# Reading a nanobody interface on an aminotransferase

The target was an aminotransferase from Xanthomonadales, possibly a single domain of the protein.

Target sequence: MMALYWNGRPATLQDLAVPALRNDGHFTTFQLRERAVLGLDLHLQRLDEASRALFGIGLDPDRVRASLRAAVVETGVRDATVRITVVPSALDAQVPLGLLVALSPPAEPGVGPLRLRSFVFQRDTPTIKHVGTFAQFQRQRLAREAGADDALFVDGQGEVVEGSVWNLGLWDGVTVAWPQADALRGTRERLLQAGLAALGVPQAVRPVMLAELDSGMAAFTCNARGQQLIGDVDGRALTVDPGLLALLDRALGTQPRTVVA

Starting nanobody (VHH): EVQLVESGGGLVQPGGSLRLSCAASGFAFRLYDMSWVRQAPGKGLEWVSYIKFNGSNTNYADSVKGRFTISRDNSKNTLYLQMNSLRAEDTASYYCAREFGSEGILDVWGQGTLVTVSS

Structure prediction before any mutation:
């Protein structure tokens, strides 16, 4: 961890007690590149919406921008992985929301396709990126112990939901299909959807059965780290199409970046 | 306790080579993706390289592609960085770091090892 900022100032141990002990909050993660953020307004909107849904209190985007700017300016970083965690400010009272800004080194996705293991699982309160992440990480560890790279979640009907820390899409060579499920609609997914629309690429939002993930289909993951191709699910190989990553990069190239400092 | 300890840094001439090691202890190293990150004097942190927990997937910053090779030996709980054709701009403190199975968050860091590339 390069730096921790609480409410726009360097965090103390006392400040960290609230997020560490309460385990009651939500967050967003993104890459800072040359002091700019891809889709910053989507991240700010998500934090405000989740704060209203969980705590009945909105989160002013200008406050979040100011806290992020303070951390970036004071540390002098140009590139970083940023996490902003929103929590109640005190352990025993309903008080103004606390903002924890964490700066880590910048990250890139790995090269080459992922091997996935599926699990029947859906997150509690699945449309919010909340701090209740134990079950996601446990399944990721189980997948890795079984020789896969990561965990894919399906519901009780065999429909694809989301991954441990990512969304996914399918590519048949013409249309990008997005799983219709009660899951987080990740910011990278939203940016890709808007970017593909800007390029005139057909898209569909529909139920996706786990069985569709086979040699007749290409697929990819997306999150704050970037996109990776899916090569295999439960031992069934998929089509690995490097042209898909190029298409997704072009789609992201249509989306706005906001200078933070 | 969870620890990462880097070694193998030192002074080397341009065009030379060094091999960095990172000894991991206190966690199931074989289950974690790992990275090398560097910090040049007076500069920000720069991601250098990444390796999947089982070694099946690697990636490199453009500035080091073709010159640096990341590897791991899960039986020895050790991460490596082979650095060839070193340049003055490779002068930095080099850190190994563990990825917290998430969206690029590196949660555990070593203390770093200094590499100086100088005539």
């Amino acid at each position: 961890m390069m730096a921790l900022y609480w409410n726009g100032r360097p965090a103390t141990l006392q400040d960290l007690a609230v997020p560490a002990l309460r385990n009651d909050g939500h967050f967003t993660t993104f890459q800072l590149r040359e002091r700019a953020v891809l889709g910053l307004d989507l991240h700010l909107q998500r934090l405000d919406e989740a704060s209203r849904a969980l705590f009945g209190i909105g989160l002013d985007p200008d406050r979040v921008r100011a806290s992020l700017r303070a951390a970036v300016v004071e540390t002098g970083v140009r590139d970083a992985t940023v996490r902003i965690t929103v929590v109640p400010s005190a352990l025993d009272a309903q008080v103004p929301l606390g903002l924890l800004v964490a700066l880590s080194p910048p990250a890139e996705p790995g090269v080459g396709p992922l091997r996935l293991r599926s699990f029947v699982f859906q997150r509690d309160t699945p449309t919010i990126k909340h701090v209740g992440t134990f079950a996601q990480f446990q399944r990721q560890r189980l997948a890795r112990e079984a020789g896969a790279d990561d965990a894919l979640f399906v519901d009780g009907q065999g429909e694809v939901v989301e991954g441990s820390v990512w969304n996914l899409g399918l590519w048949d060579g013409v249309t990008v299909a997005w799983p219709q499920a009660d899951a987080l609609r990740g910011t990278r997914e939203r940016l890709l959807q808007a970017g593909l629309a800007a390029l005139g690429v057909p898209q569909a939002v529909r139920p996706v059965m786990l069985a569709e993930l086979d040699s007749g289909m290409a697929a990819f993951t997306c999150n704050a780290r970037g996109q990776q191709l899916i090569g295999d699910v439960d031992g069934r190989a998929l089509t690995v199409d490097p042209g898909l990553l190029a298409l997704l990069d072009r789609a992201l190239g249509t989306q706005p970046r906001t200078v933070v400092a | 306790e969870v620890q990462l300890v880097e070694s193998g840094g030192g002074l080397v001439q341009p065009g030379g080579s060094l091999r960095l090691s990172c000894a991991a202890s206190g966690f199931a190293f074989r289950l974690y993706d790992m990275s090398w990150v560097r910090q040049a004097p007076g500069k920000g942190l720069e991601w250098v390289s990444y390796i999947k927990f089982n070694g099946s997937n690697t990636n490199y910053a453009d500035s080091v592609k073709g010159r640096f090779t990341i590897s791991r030996d899960n039986s020895k709980n050790t991460l490596y960085l082979q650095m060839n054709s070193l340049r003055a701009e490779d002068t930095a403190s080099y850190y190994c770091a563990r990825e917290f199975g998430s969206e690029g968050i590196l949660d555990v860091w070593g203390q770093g090892t200094l590499v100086t590339v100088s005539s």

The site spanned a helix bearing target F137, Q140 and R144, strands bearing T81, R83 and S104, and loops containing P105 through P113, D149 and R225. Every structure and every effect on binding was computed, not measured. Numbering runs sequentially along each chain, without an antibody scheme.

The starting binder, our first running best, formed salt bridges from D33, E99 and E103 to target R144, R225 and K129, respectively. Its CDR2 lay against the target's loops, while its framework residues V37, W47 and W109 covered target P105 and P106.

## 1. S56P and E99H

Introduced together, S56P in CDR2 and E99H in CDR3 were a predicted setback for binding. Binder S56 had only grazed target R115 and D149, whereas E99 had paired with target R225. The mutant could not be placed with confidence, so its contacts were unknown. A mostly neutral histidine would give up the charge pair, and proline restricts the backbone, so either edit could have been responsible.

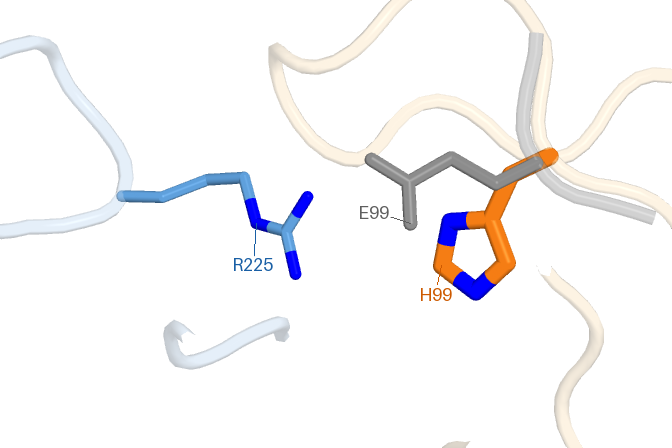
Binder E99H near target R225, with the old side chain in gray, the new one in orange and target residues in blue. Dashes in these pictures mark polar contacts in a single prediction; the text follows the consensus of the predictions, so the two can differ.

## 2. F53S

The F53S variant was predicted to be a better binder than the running best. In CDR2, the phenylalanine had rested against target R144, A148 and D149, and serine kept only the R144 contact. Elsewhere, binder R30 gained a salt bridge to target E145, and binder L106 a backbone hydrogen bond to target S104. The smaller side chain may have let the binder settle differently. F53S was carried forward.

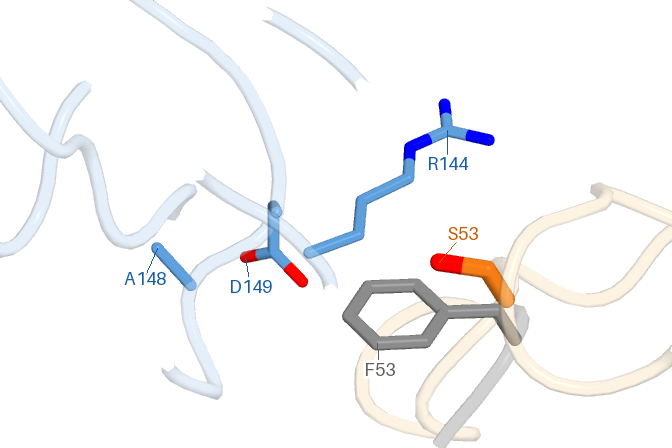
Binder F53S beside target R144, A148 and D149.

## 3. K52L and L106V

Relative to the running best, the mutant with K52L in CDR2 and L106V in CDR3 was predicted to bind better. Binder K52 had touched target D149 but also lay near the positive R144. Leucine removed that likely repulsion, kept the D149 contact and added a hydrophobic one with target L114. Binder V106, like the leucine before it, lay against target P105 and hydrogen-bonded through the backbone to S104.

Some contacts disappeared, including the hydrogen bond from binder S56 to target D149. Both edits were kept, although this mutant could not divide the credit between them.

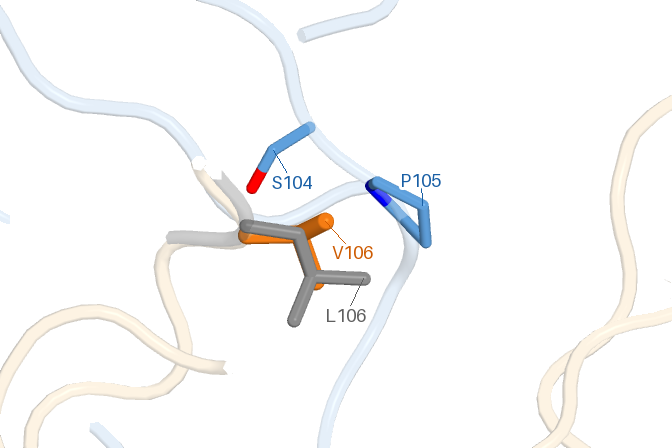
Binder L106V beside target S104 and P105.

## 4. Y50Q

The Y50Q variant showed reduced binding in the prediction. The CDR2 tyrosine had lain against target P109, G110 and R225, while glutamine merely brushed this area. Hydrogen bonds from binder N57 to target Q228 and from binder T58 to target V111 also vanished, despite gains elsewhere. A broad ring probably covered this stretch of proline and glycine better than a flexible amide could. Y50 stayed.

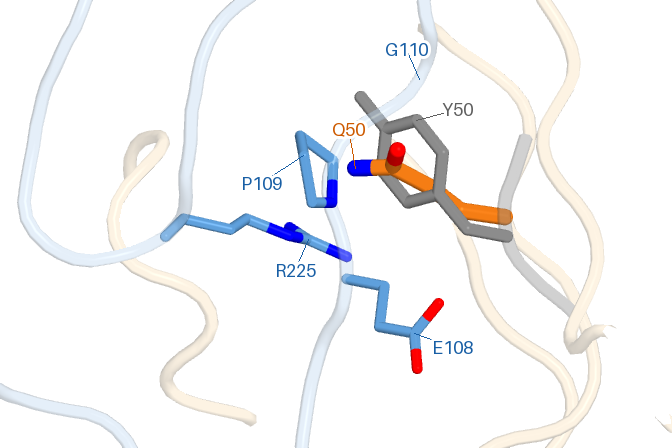
Binder Y50Q among target E108, P109, G110 and R225.

## 5. L52Y and S102L

For L52Y in CDR2 with S102L in CDR3, the computed call was far worse. Tyrosine at binder position 52 met the same target residues as leucine, L114 and D149. Binder S102 had made a hydrogen bond to target Q140 and a backbone one to N223. Leucine exchanged these for packing against target T133, F137 and V165, and binder L31 lost its backbone bond to target R144. The new hydrophobic contacts may have displaced the loop, but the bulkier tyrosine could also have been at fault. Neither edit was kept.

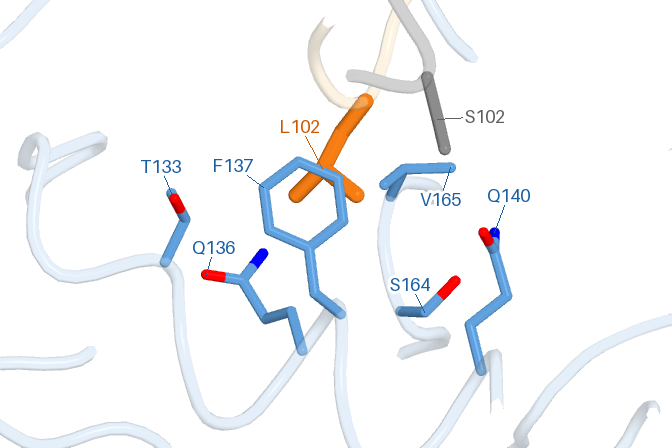
Binder S102L with target T133, Q136, F137, Q140, S164 and V165, the old binder laid onto the new pose.

## 6. S102R

The predicted affinity of the S102R variant, set against the running best, came out about even. Arginine lost the serine's bond to target Q140 but kept the backbone bond to N223. It also reached target L114, hydrogen-bonded to Q228 and formed a salt bridge with D150. These gains came close to the positive target R144 and R225, so attraction and repulsion may have cancelled. Evidently, position 102 could accommodate a long side chain. The running best was unchanged.

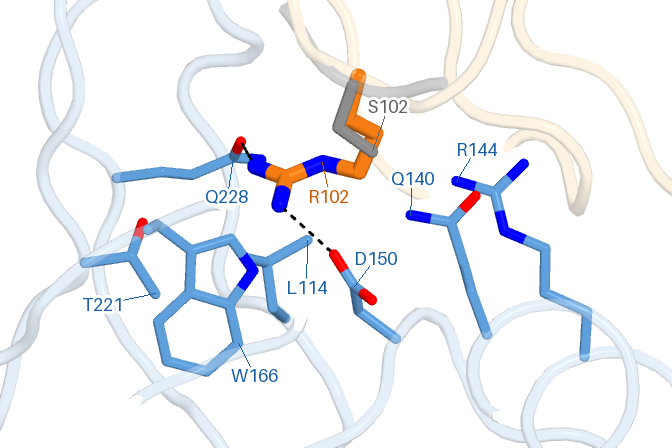
Binder S102R amid target L114, Q140, R144, D150, W166, T221 and Q228.

## 7. T58R

Introduced into CDR2, T58R was a neutral change for predicted binding. Both threonine and arginine met target V111 through a hydrogen bond between backbones, which needs no particular side chain. The added charge found no partner, which probably explained the indifference. T58 was retained.

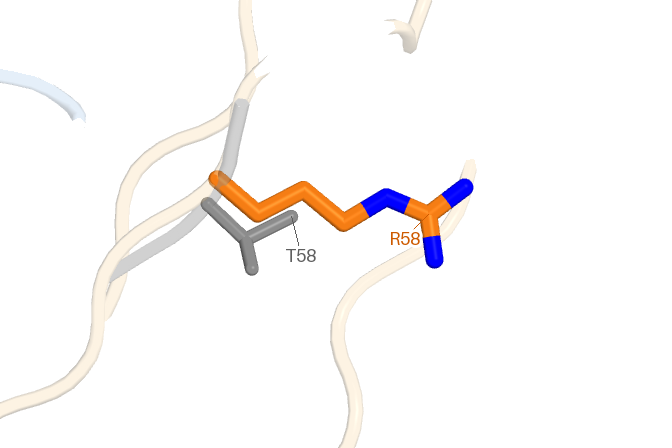
Binder T58R, with no target residue close enough to be drawn.

## 8. T58Y and G104Q

The variant combining T58Y in CDR2 and G104Q in CDR3 was modelled as a far worse binder than the running best. Tyrosine kept the backbone bond to target V111 and added packing there. Binder G104 had sat lightly against target T81, S104, P105, A107 and R225, and glutamine now pressed on R225. Meanwhile, binder S102 and L31 lost their hydrogen bonds to target Q140 and R144.

Glycine may have been needed for a close approach or a particular loop shape. The tolerance of T58R pointed that way without clearing tyrosine. Both edits were dropped.

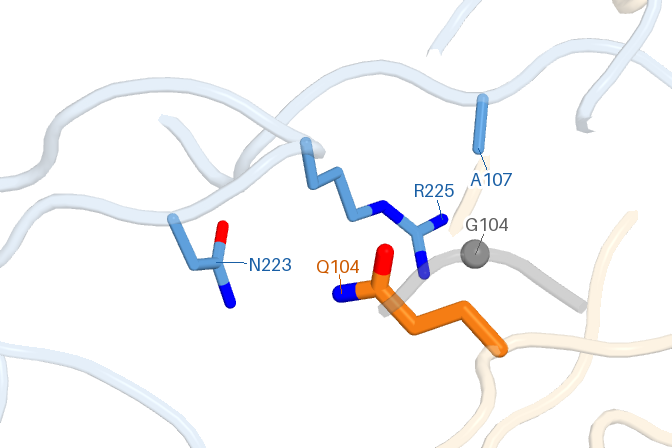
Binder G104Q near target A107, N223 and R225.

## 9. D33K and T58V

Relative to the running best, the mutant with D33K in CDR1 and T58V in CDR2 was expected to bind far worse. No reliable binding arrangement emerged. Binder D33 had formed a salt bridge with target R144, and lysine would set two positive charges together. That reversal seemed the likelier cause, since valine resembles threonine in size and position 58 had bonded through its backbone. Neither edit was kept.

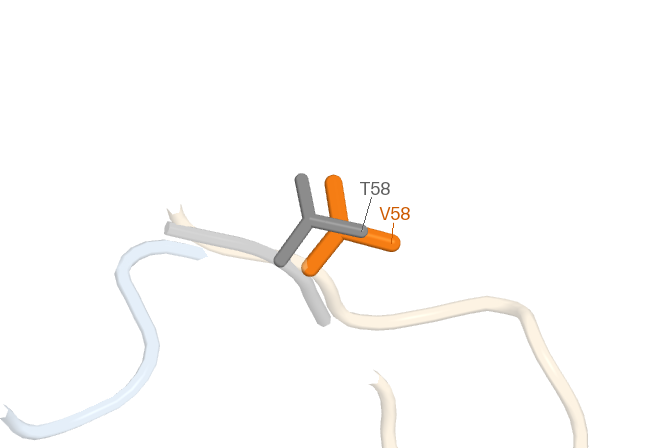
Binder T58V, with no target residue near enough to show.

## 10. I105W

The I105W variant showed improved predicted binding. In CDR3, isoleucine had rested only against target T81, whereas tryptophan spread across M1, T81, R83, A102, L103 and S104. Its large, flat ring system probably covered strand surface that isoleucine had left exposed. This single edit was carried into the running best.

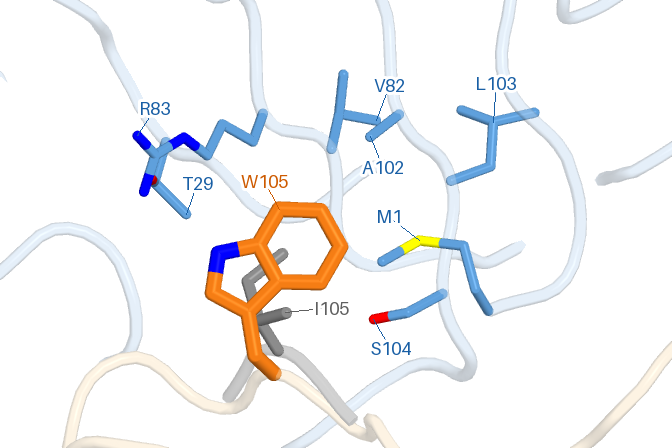
Binder I105W with target M1, T29, V82, R83, A102, L103 and S104.

## 11. V106L

For V106L, which restored the original CDR3 residue, the computed call was far worse. Both side chains lay against target P105, and the backbone bond to target S104 persisted, so the contacts did not explain the loss. The shorter, beta-branched valine may have fitted better beside binder W105. V106 stayed.

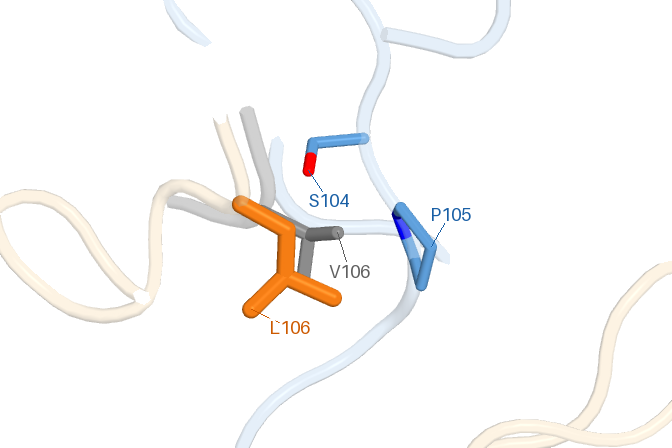
Binder V106L next to target S104 and P105.

## 12. G101N and S102A

The expected affinity of the variant with G101N and S102A, both in CDR3, came out about even with the running best. Binder G101 had only skimmed target F137 and Q140, and asparagine now packed against F137. Alanine lost the serine's hydrogen bond to target Q140 but preserved its backbone bond, by now made to R225. Binder G104 also lost a backbone bond to target T81. Gains and losses may have offset each other, or both edits may have mattered little. The pair was not adopted.

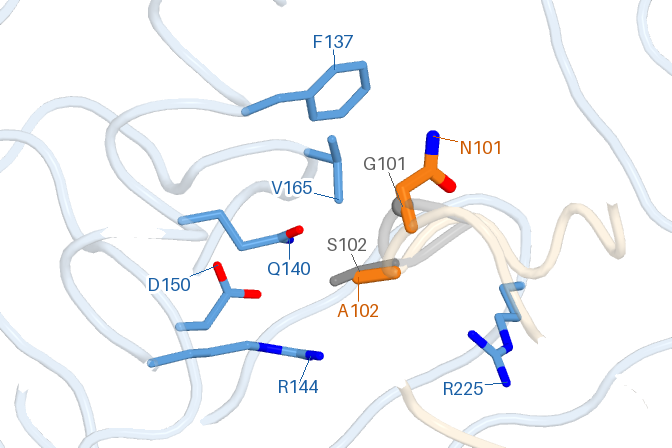
Binder G101N and S102A with target F137, Q140, R144, D150, V165 and R225.

## 13. N59R and W105Y

Introduced together, N59R in CDR2 and W105Y in CDR3 were a large predicted setback. Arginine gained a salt bridge with target E108 but gave up the asparagine's hydrogen bond to the backbone of P109. Neighboring binder N57 and T58 also lost bonds to that target loop. Tyrosine only grazed target T81 and S104, leaving most of the tryptophan's patch uncovered. Either disruption could have outweighed the new charge pair, and both edits were discarded.

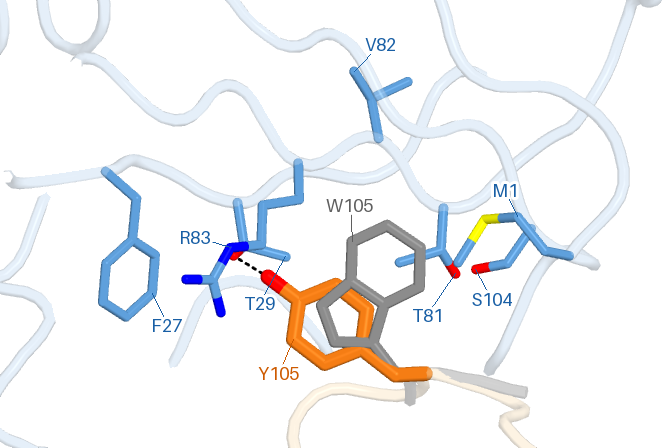
Binder W105Y with target M1, F27, T29, T81, V82, R83 and S104.

## 14. S53F and G101N

The variant with S53F in CDR2 and G101N in CDR3 was a better predicted binder than the running best. The restored phenylalanine lay against target R144, which serine by now scarcely reached, and asparagine again met target F137. This packing may have outweighed the loss of backbone bonds from binder T58 to target V111 and from binder G104 to target T81.

Both edits were kept, though neither was tested alone here. Since removing F53 had helped earlier, its value may have depended on its surroundings, such as leucine replacing lysine at binder position 52.

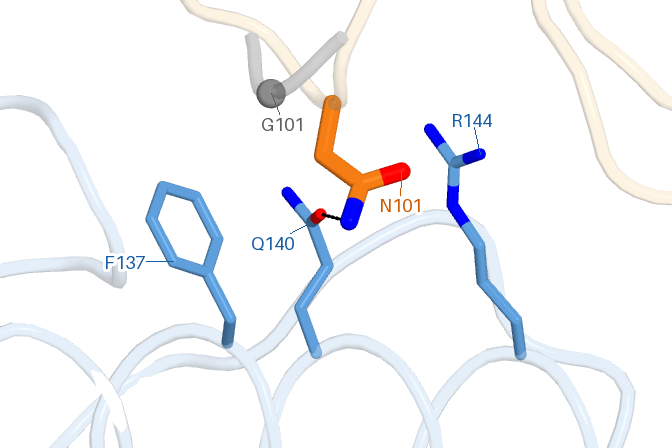
Binder G101N near target F137, Q140 and R144.

## What the target favored

The last mutant was the overall best, with a confidently modelled interface and far better predicted binding than the start. Its net edits were K52L, G101N, I105W and L106V.

Final sequence: EVQLVESGGGLVQPGGSLRLSCAASGFAFRLYDMSWVRQAPGKGLEWVSYILFNGSNTNYADSVKGRFTISRDNSKNTLYLQMNSLRAEDTASYYCAREFNSEGWVDVWGQGTLVTVSS

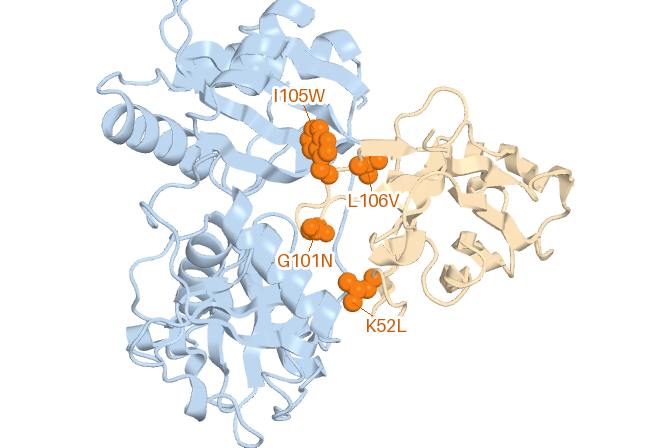
The final complex, with the target in pale blue, the binder in pale orange and side chains that differ from the start as orange spheres.

The predictions most clearly favored three binder residues, each supported by a single edit: tryptophan at 105 across the target's strands, valine at 106 beside target P105, and tyrosine at 50 over target P109 and G110.

Combined edits gave less certain support to acidic binder residues at 33 and 99, facing target R144 and R225, and to leucine at 52, glycine at 104 and asparagine at 59. Binder F53 and N101 were favored as a pair against the target's helix, while positions 58 and 102 each tolerated arginine without gain.

The predictions argued against shrinking the rings at binder positions 50 and 105 or lengthening V106, and more tentatively against crowding position 104 or placing positive charge opposite the target's arginines.